The target is a Nudix hydrolase domain-containing protein from Candidatus Magasanikbacteria.

Target sequence: MKNDDKKIYLGVYGIFIQNEKILVIKKARGPYTGQYDLPGGGLNFDENVEDALKREFVEETNAVIKETNLIGINEYRCQYKKEDGKMKDFHHLGIYYKVDITVENLKTSPDGQDSNGALFVDIKDLNSKNTSPIAFGMILKAYTLSSTTKSTTENN

Starting nanobody (VHH), numbered sequentially along the chain: QVQLVESGGGSVQAGGSLRLSCAASGNLSRYFALGWFRQGPGKEREGVASILQLNRATYYTDSVKGRFTISQDNAKNTIYLQMNSLKPEDTAMYFCAGPGLGIFDELDPSSYKYWGRGTQVTVSS

Predicted complex (target, then binder):
């Protein structure tokens, strides 16, 4: 039983920001509909990282990636106690790219399995409550890198 | 390695005001978020206020809303916490912090990696 609950999840994600809007997917239906996440997901065994990212973007958004620029890696690890008293480790490792895309017909319907569709949202409307928390910091990092001259003003 | 140094703490009567400062050894504009945290006697560290580079969005814990204001002065490479209408419950060691990897929540200490040494605030009744 020891370590049976340990799992490493590796995902690859893309951040497209244009005109102060960001491409996101909505989580599937349920009482928490409307939560945002980045397009992306896990790798198939025989995929390169960027190939997996391109596949996930088409599958989730109908967008075709034209260019990728690595932003970095984010990770989150926690332990929590299960009902039987055993500790379960969780480790999420994400690889994050800034992407350029083309898209003709954004996939806005919930026809995806775990996605309630893709949309553009005003990036200033994102927060840690309505956005995947592991992705949120990377979104902010990507925005800060692309907007450095404007984001350095101290107007409160 | 970023060094964060807090100052401006001290003793004050209830109802008074203090302004905390946090200076950084590196360029503050490189951090997508900066926050103030506090730890009272025998308590866990808790979020007080944070500021994001995205539109300078600010976040406050409920107990300080309307009384505390976080701000950032990039020319001086400093963030501030203006604390008004201070209460004895605000007595704590105050820390400024910058984010690390992992889950990012604006006011969760576990989202922050780079910490100052703290400055003490004592509010007497």
């Amino acid at each position: 039983m020891k370590n049976d609950d340990k799992k490493i999840y590796l995902g690859v994600y893309g951040i497209f920001i244009q005109n102060e809007k960001i491409l996101v997917i909505k989580k599937a239906r349920g009482p928490y509909t409307g939560q945002y996440d980045l397009p992306g997901g896990g790798l198939n065994f025989d995929e390169n990282v960027e190939d997996a990212l391109k596949r996930e973007f088409v599958e989730e958004t109908n967008a075709v990636i034209k260019e990728t620029n690595l932003i970095g890696i984010n990770e989150y690890r926690c332990q929590y106690k299960k009902e039987d008293g055993k500790m379960k480790d969780f480790h999420h490792l994400g690889i994050y790219y800034k992407v350029d895309i083309t898209v003709e017909n954004l996939k806005t319907s919930p026809d995806g399995q775990d996605s309630n569709g893709a949309l553009f949202v005003d990036i200033k409307d994102l927060n840690s409550k309505n956005t995947s928390p592991i992705a949120f910091g990377m979104i902010l990092k990507a925005y800060t890198l692309s907007s450095t001259t404007k984001s350095t003003t101290e107007n409160n | 390695q970023v060094q964060l140094v807090e100052s401006g703490g001290g003793s004050v009567q209830a109802g008074g005001s203090l302004r905390l400062s946090c200076a950084a050894s590196g360029n503050l504009s490189r951090y997508f978020a900066l926050g103030w945290f506090r730890q009272g006697p025998g308590k866990e560290r808790e979020g007080v206020a944070s500021i994001l580079q995205l539109n300078r969005a600010t976040y406050y814990t409920d107990s300080v809303k309307g009384r505390f204001t976080i701000s950032q002065d990039n020319a001086k490479n400093t963030i501030y916490l203006q604390m008004n209408s201070l209460k004895p419950e605000d007595t704590a060691m105050y820390f400024c912090a910058g984010p690390g990897l992992g889950i990012f929540d604006e006011l969760d200490p576990s989202s922050y990696k780079y910490w100052g040494r703290g400055t003490q605030v004592t509010v007497s009744s």

Nothing here rests on measurement; all structures and outcomes are computed predictions.

Would changing the nanobody's glycine 102 to tyrosine be predicted to make it bind the target better or worse than the starting design?

Result: Worse. Gly102, in the CDR3 loop, uses its backbone to hydrogen-bond with Asn74 on a target strand. The mutant cannot be placed reliably on the target, so its contacts are unknown. A large ring may not fit among the present neighbours. The starting design remains the current lead.

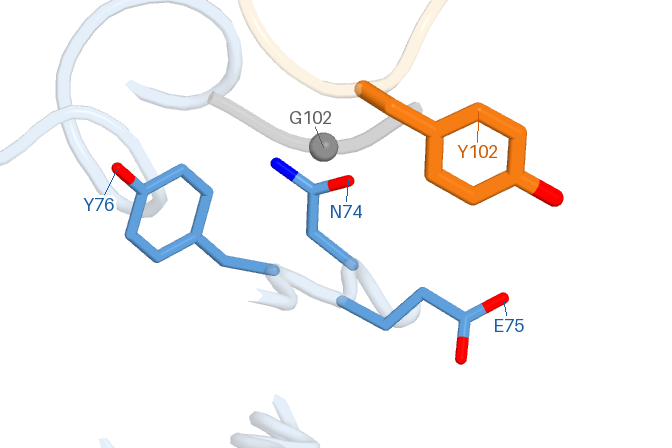
Glycine 102 to tyrosine near target Asn74, Glu75 and Tyr76, with the old side chain gray, the new one orange and target residues blue. These views use one predicted model apiece and draw its polar contacts as dashes; the text goes by what most predictions agree on, which may be fewer bonds.

Briefly: what does phenylalanine 32 to tyrosine, in CDR1, do to predicted binding?

Result: Little or nothing. Phe32 rests against Gly137, Leu140 and Lys141 on a target helix, where the glycine's lack of a side chain leaves room for a ring. Tyrosine keeps these contacts and also reaches Thr144, without clear benefit. The current lead keeps Phe32.

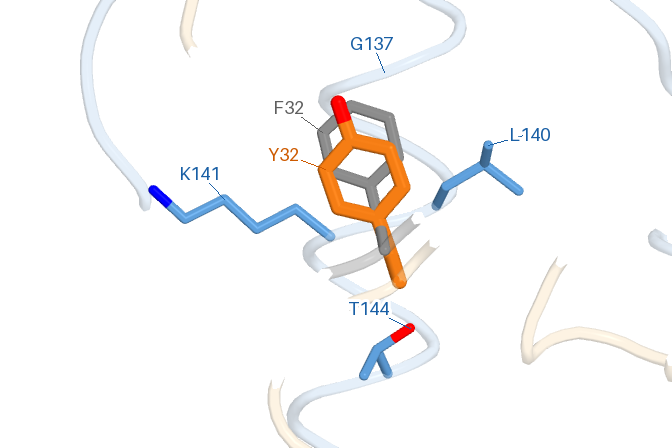
Phenylalanine 32 to tyrosine, with target Gly137, Leu140, Lys141 and Thr144.

Can you tell whether modelled binding gets worse or better with arginine 56 to glutamate, in CDR2?

Result: Worse, most likely. Arg56 has no lasting contact with the target, yet reversing its charge leaves the complex without a dependable model. The contacts do not explain this, though altered electrostatics or loop shape might. Arg56 stays.

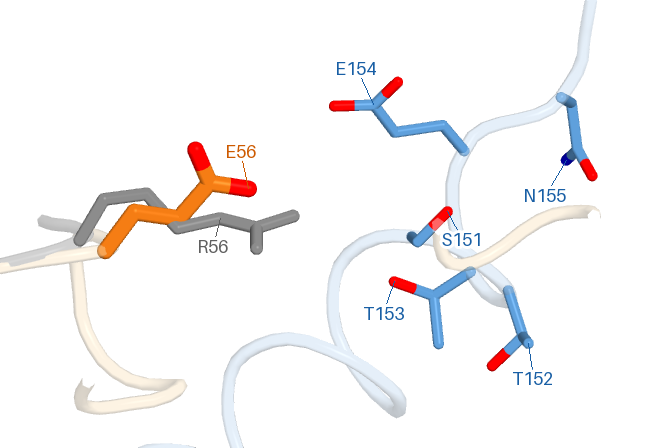
Arginine 56 to glutamate, with target Ser151, Thr152, Thr153, Glu154 and Asn155.

Would a mutant combining leucine 54 to valine with glycine 102 to tyrosine be expected to bind better or worse than the current lead?

Result: Worse. Leu54, in CDR2, lies against the target's helical residues Ile123, Lys124, Leu140 and Tyr143, and the shorter valine might not span them. However, no trustworthy arrangement emerges for this mutant, as with Tyr102 alone, so valine's own effect is unknown. Neither substitution is kept.

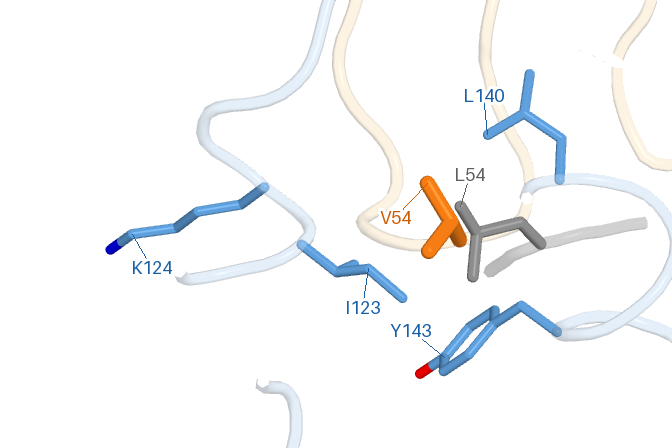
Leucine 54 to valine, with target Ile123, Lys124, Leu140 and Tyr143.

In short, how does asparagine 55 to leucine, in CDR2, affect computed binding?

Result: It improves it. Asn55 touches only the target's Lys124, whereas leucine nestles against Ile123, Lys124 and Tyr143. The binder's neighbouring Leu54 gives up Ile123, Lys124 and Leu140, so the contacts are partly redistributed. An isoleucine, a tyrosine ring and the hydrocarbon stem of a lysine make a largely nonpolar patch, which probably suits leucine better than a polar amide. This mutant becomes the current lead.

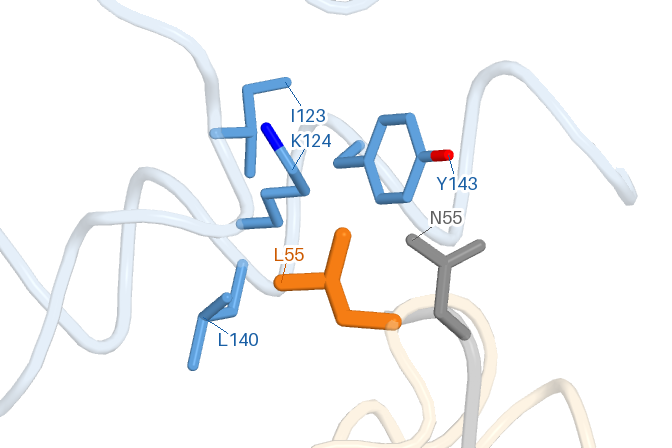
Asparagine 55 to leucine, with target Ile123, Lys124, Leu140 and Tyr143.

Does predicted binding get worse or better on changing phenylalanine 32 to tryptophan?

Result: Most likely neither. The larger ring system covers the same target residues, Gly137, Leu140 and Lys141. The site appears to tolerate extra aromatic bulk without rewarding it, and the current lead is unchanged.

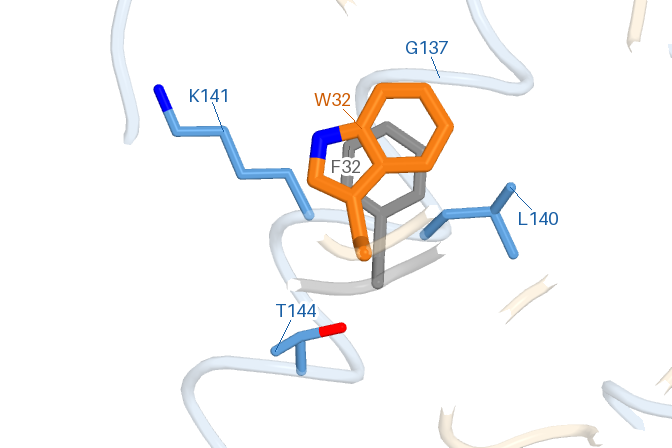
Phenylalanine 32 to tryptophan, with target Gly137, Leu140, Lys141 and Thr144.

Would serine 29 to aspartate together with phenylalanine 32 to serine, both in CDR1, be predicted to bind better or worse than the current lead?

Result: Far worse. Ser29 only grazes the target's Thr144 and Thr148, while Phe32 lies firmly on Gly137, Leu140 and Lys141. The mutant has no credible docked position. Losing the ring is the likelier cause, since serine offers little nonpolar surface, but the new negative charge may contribute. Both substitutions are dropped.

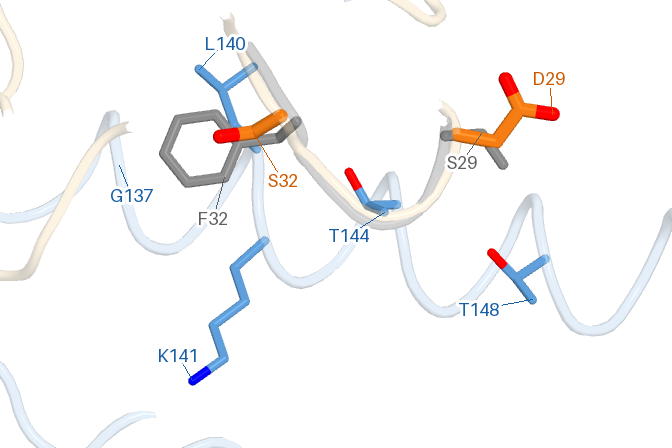
Phenylalanine 32 to serine and serine 29 to aspartate, with target Gly137, Leu140, Lys141, Thr144 and Thr148.

Briefly: what does phenylalanine 32 to tyrosine do to modelled binding with Leu55 in place?

Result: It improves it. Tyr32 touches the same target residues as phenylalanine, Gly137, Leu140 and Lys141, so the contacts offer no explanation. The substitution made no difference in the starting design, which suggests that its value depends on the surrounding sequence. The current lead now carries Tyr32 and Leu55.

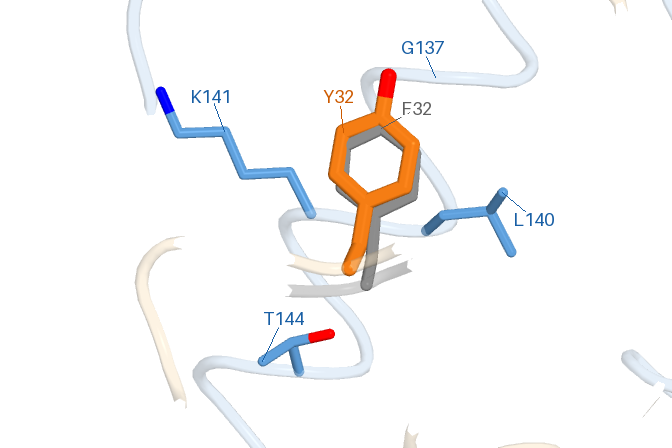
Phenylalanine 32 to tyrosine in the Leu55 design, with target Gly137, Leu140, Lys141 and Thr144.

Can you say whether computed binding gets worse or better with alanine 57 to isoleucine, leucine 101 to aspartate and isoleucine 103 to alanine together?

Result: Better, most likely. In CDR2, Ala57 has no consistent partner, while isoleucine reaches the target's Lys124. In CDR3, Leu101 brushes target Ile73 and Asn74; aspartate instead brushes Asn74 and Lys141, bringing a negative charge near a positive one. Ala103 retains the isoleucine's contacts with target Tyr76 and Pro133 despite its smaller size. Added packing, charge pairing and reduced crowding are all plausible, but no single substitution can take the credit. All three enter the current lead.

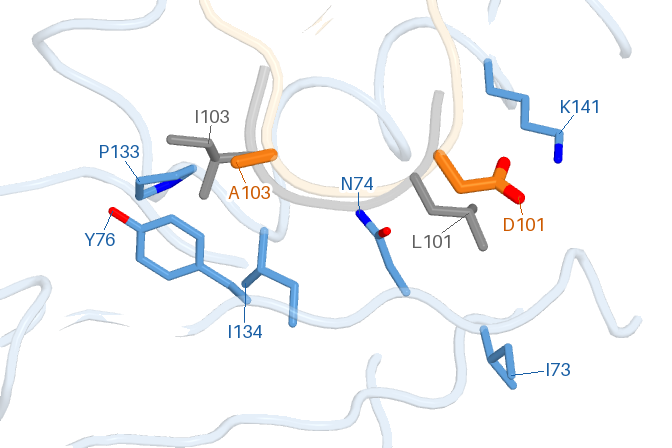
Isoleucine 103 to alanine and leucine 101 to aspartate, with target Ile73, Asn74, Tyr76, Pro133, Ile134 and Lys141.

Would glycine 102 to tyrosine plus serine 110 to lysine, both in CDR3, be expected to bind better or worse than the current lead?

Result: Better. Tyr102 preserves the backbone hydrogen bond to target Asn74, lies along Glu75 and Tyr76, and hydrogen-bonds to the backbone of Arg77. The binder's Ala103 also gains a backbone-to-backbone hydrogen bond with Glu75, tying the loop to the target strand. Position 110 makes no stable contact as either serine or lysine.

The new contacts point to tyrosine, although a contribution from Lys110 cannot be excluded. Both earlier Tyr102 mutants fared worse, and both had Leu101 and Ile103, so replacing those neighbours may have made room for the ring. Both substitutions join the current lead.

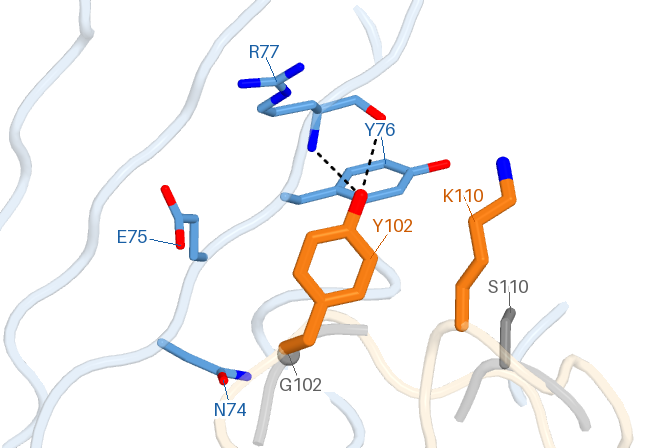
Glycine 102 to tyrosine and serine 110 to lysine, with target Asn74, Glu75, Tyr76 and Arg77.

What does tyrosine 102 to glutamate do to predicted binding?

Result: It impairs it. Glutamate keeps only a faint touch on target Asn74. The packing on Glu75 and Tyr76 and the hydrogen bonds to Asn74 and Arg77 disappear, as does the bond from the binder's Ala103 to Glu75. In this setting the ring seems to hold the loop against the strand, and a carboxylate may also be repelled by Glu75. Tyr102 stays.

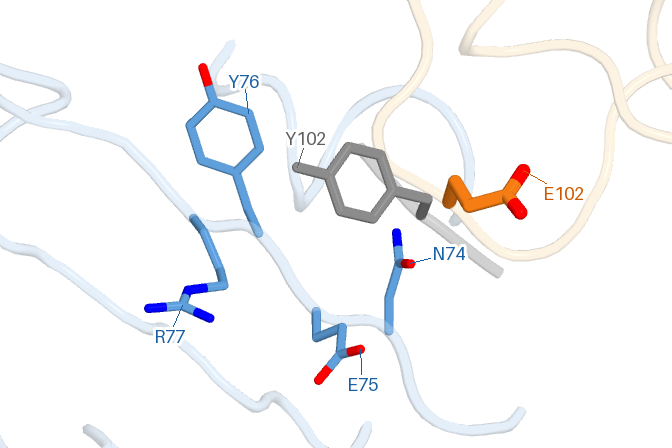
Tyrosine 102 to glutamate, with target Asn74, Glu75, Tyr76 and Arg77.

Is modelled binding worse or better with arginine 30 to tyrosine, tyrosine 59 to arginine and glycine 100 to aspartate combined?

Result: Far worse, most likely. Arg30 in CDR1 and Gly100 in CDR3 lightly touch target Thr144 and Asn74, respectively, and their replacements hold no contact. In CDR2, Tyr59 skims Leu126 and Asn127 on a target loop, whereas arginine hydrogen-bonds to Ser128. Meanwhile, the binder's Glu106 loses its packing on Ser128 and its hydrogen bond to that residue's backbone. Arginine may be displacing a useful partner, or Asp100 may distort CDR3; the effects cannot be separated. None of the three is kept.

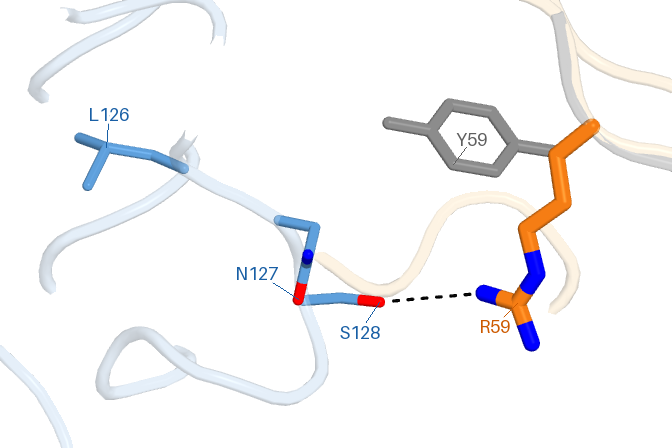
Tyrosine 59 to arginine, with target Leu126, Asn127 and Ser128.

Would the arginine 30 to lysine mutant be predicted to bind better or worse than the current lead?

Result: Neither; about the same. Both side chains are long and positively charged, and both only glance off the target's Thr144. This peripheral position apparently does not distinguish them, and Arg30 is retained.

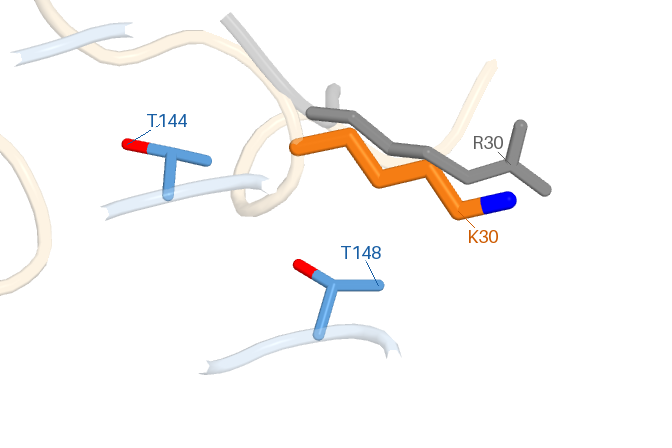
Arginine 30 to lysine, with target Thr144 and Thr148.

Briefly: what do tyrosine 32 to lysine and isoleucine 57 to tyrosine together do to computed binding?

Result: They impair it greatly. In the current lead, Tyr32 covers target Gly137, Leu140 and Lys141, and Ile57 leans on Lys124. The mutant's placement is too uncertain to assign contacts. Lysine removes the ring and would put a positive charge near Lys141, while Tyr57 might be too bulky. Either could be responsible, although both mutants lacking a ring at 32 fare far worse. The current lead stands.

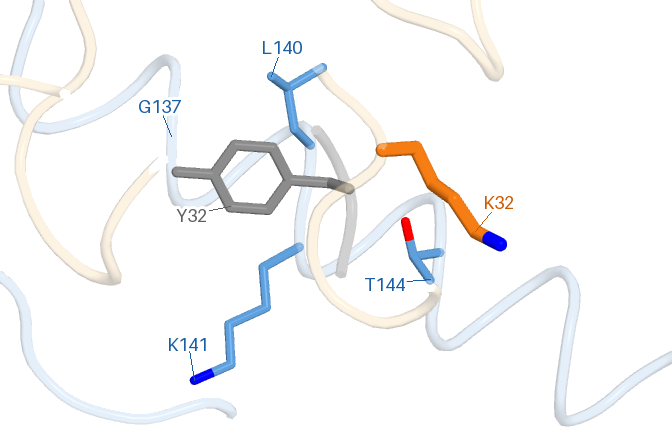
Tyrosine 32 to lysine, with target Gly137, Leu140, Lys141 and Thr144.

Can you tell whether predicted binding gets worse or better with leucine 54 to isoleucine?

Result: Most likely neither. Leu54 now sits against target Tyr143 and Thr144. Isoleucine keeps both and adds Ser147 on the same helix, but the two equally sized nonpolar side chains seem interchangeable here. Leu54 stays.

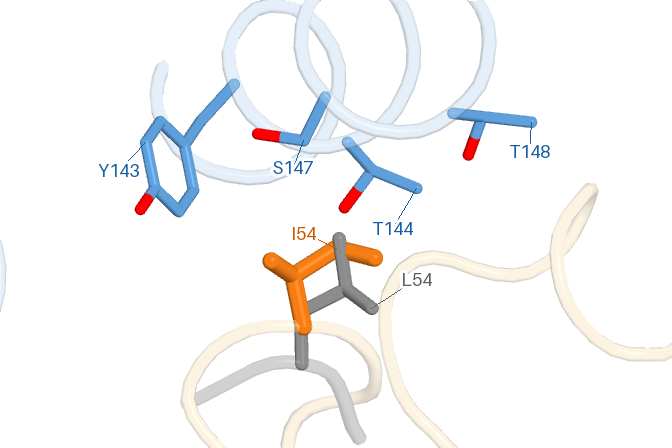
Leucine 54 to isoleucine, with target Tyr143, Thr144, Ser147 and Thr148.

The best design overall carries Tyr32, Leu55, Ile57, Asp101, Tyr102, Ala103 and Lys110. It is predicted to bind far better than the starting nanobody, with a confidently modelled interface in which Asp101 forms a salt bridge with the target's Lys141.

Final sequence: QVQLVESGGGSVQAGGSLRLSCAASGNLSRYYALGWFRQGPGKEREGVASILQLLRITYYTDSVKGRFTISQDNAKNTIYLQMNSLKPEDTAMYFCAGPGDYAFDELDPKSYKYWGRGTQVTVSS

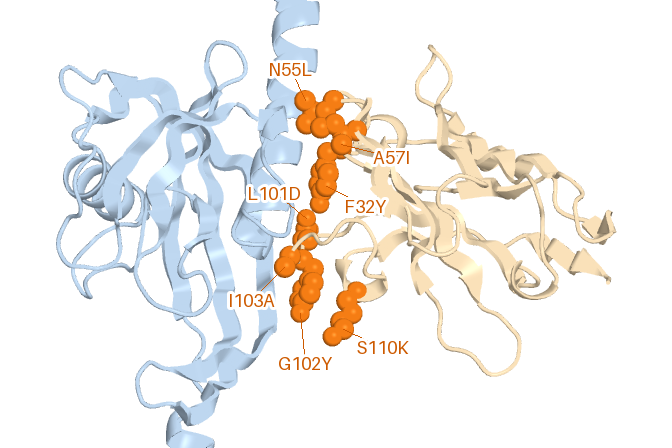
The whole final complex, with the target pale blue, the binder pale orange and side chains that differ from the start as orange spheres.

On the target's helices, the predictions favor aromatic and nonpolar side chains. Binder position 32 suits a ring over Gly137, Leu140 and Lys141, with tyrosine preferred once Leu55 is present. Position 54 takes leucine or isoleucine against Tyr143 and Thr144, and position 55 favors leucine against Ile123, Lys124 and Tyr143. Ile57 on Lys124 and the acidic Asp101 near Lys141 fit this arrangement, though neither is tested alone.

Along the target strand from Asn74 to Arg77, the predictions favor backbone hydrogen bonds and tyrosine at binder position 102, seen to help only in a design that also has Asp101, a small Ala103 and Lys110. Several unvaried binder residues also carry the modelled interface: Leu52 meets Leu140, Phe104 bonds to the backbone of Pro133 and covers Phe136, Gly137 and Leu140, and Asp105 and Glu106 engage Ser128.

The predictions argue against glutamate at binder positions 56 or 102, and against adding Tyr102 to the original CDR3. More tentatively, because the evidence comes from combined substitutions, they disfavor removing the ring at 32 or disturbing Glu106's hold on the target's Ser128.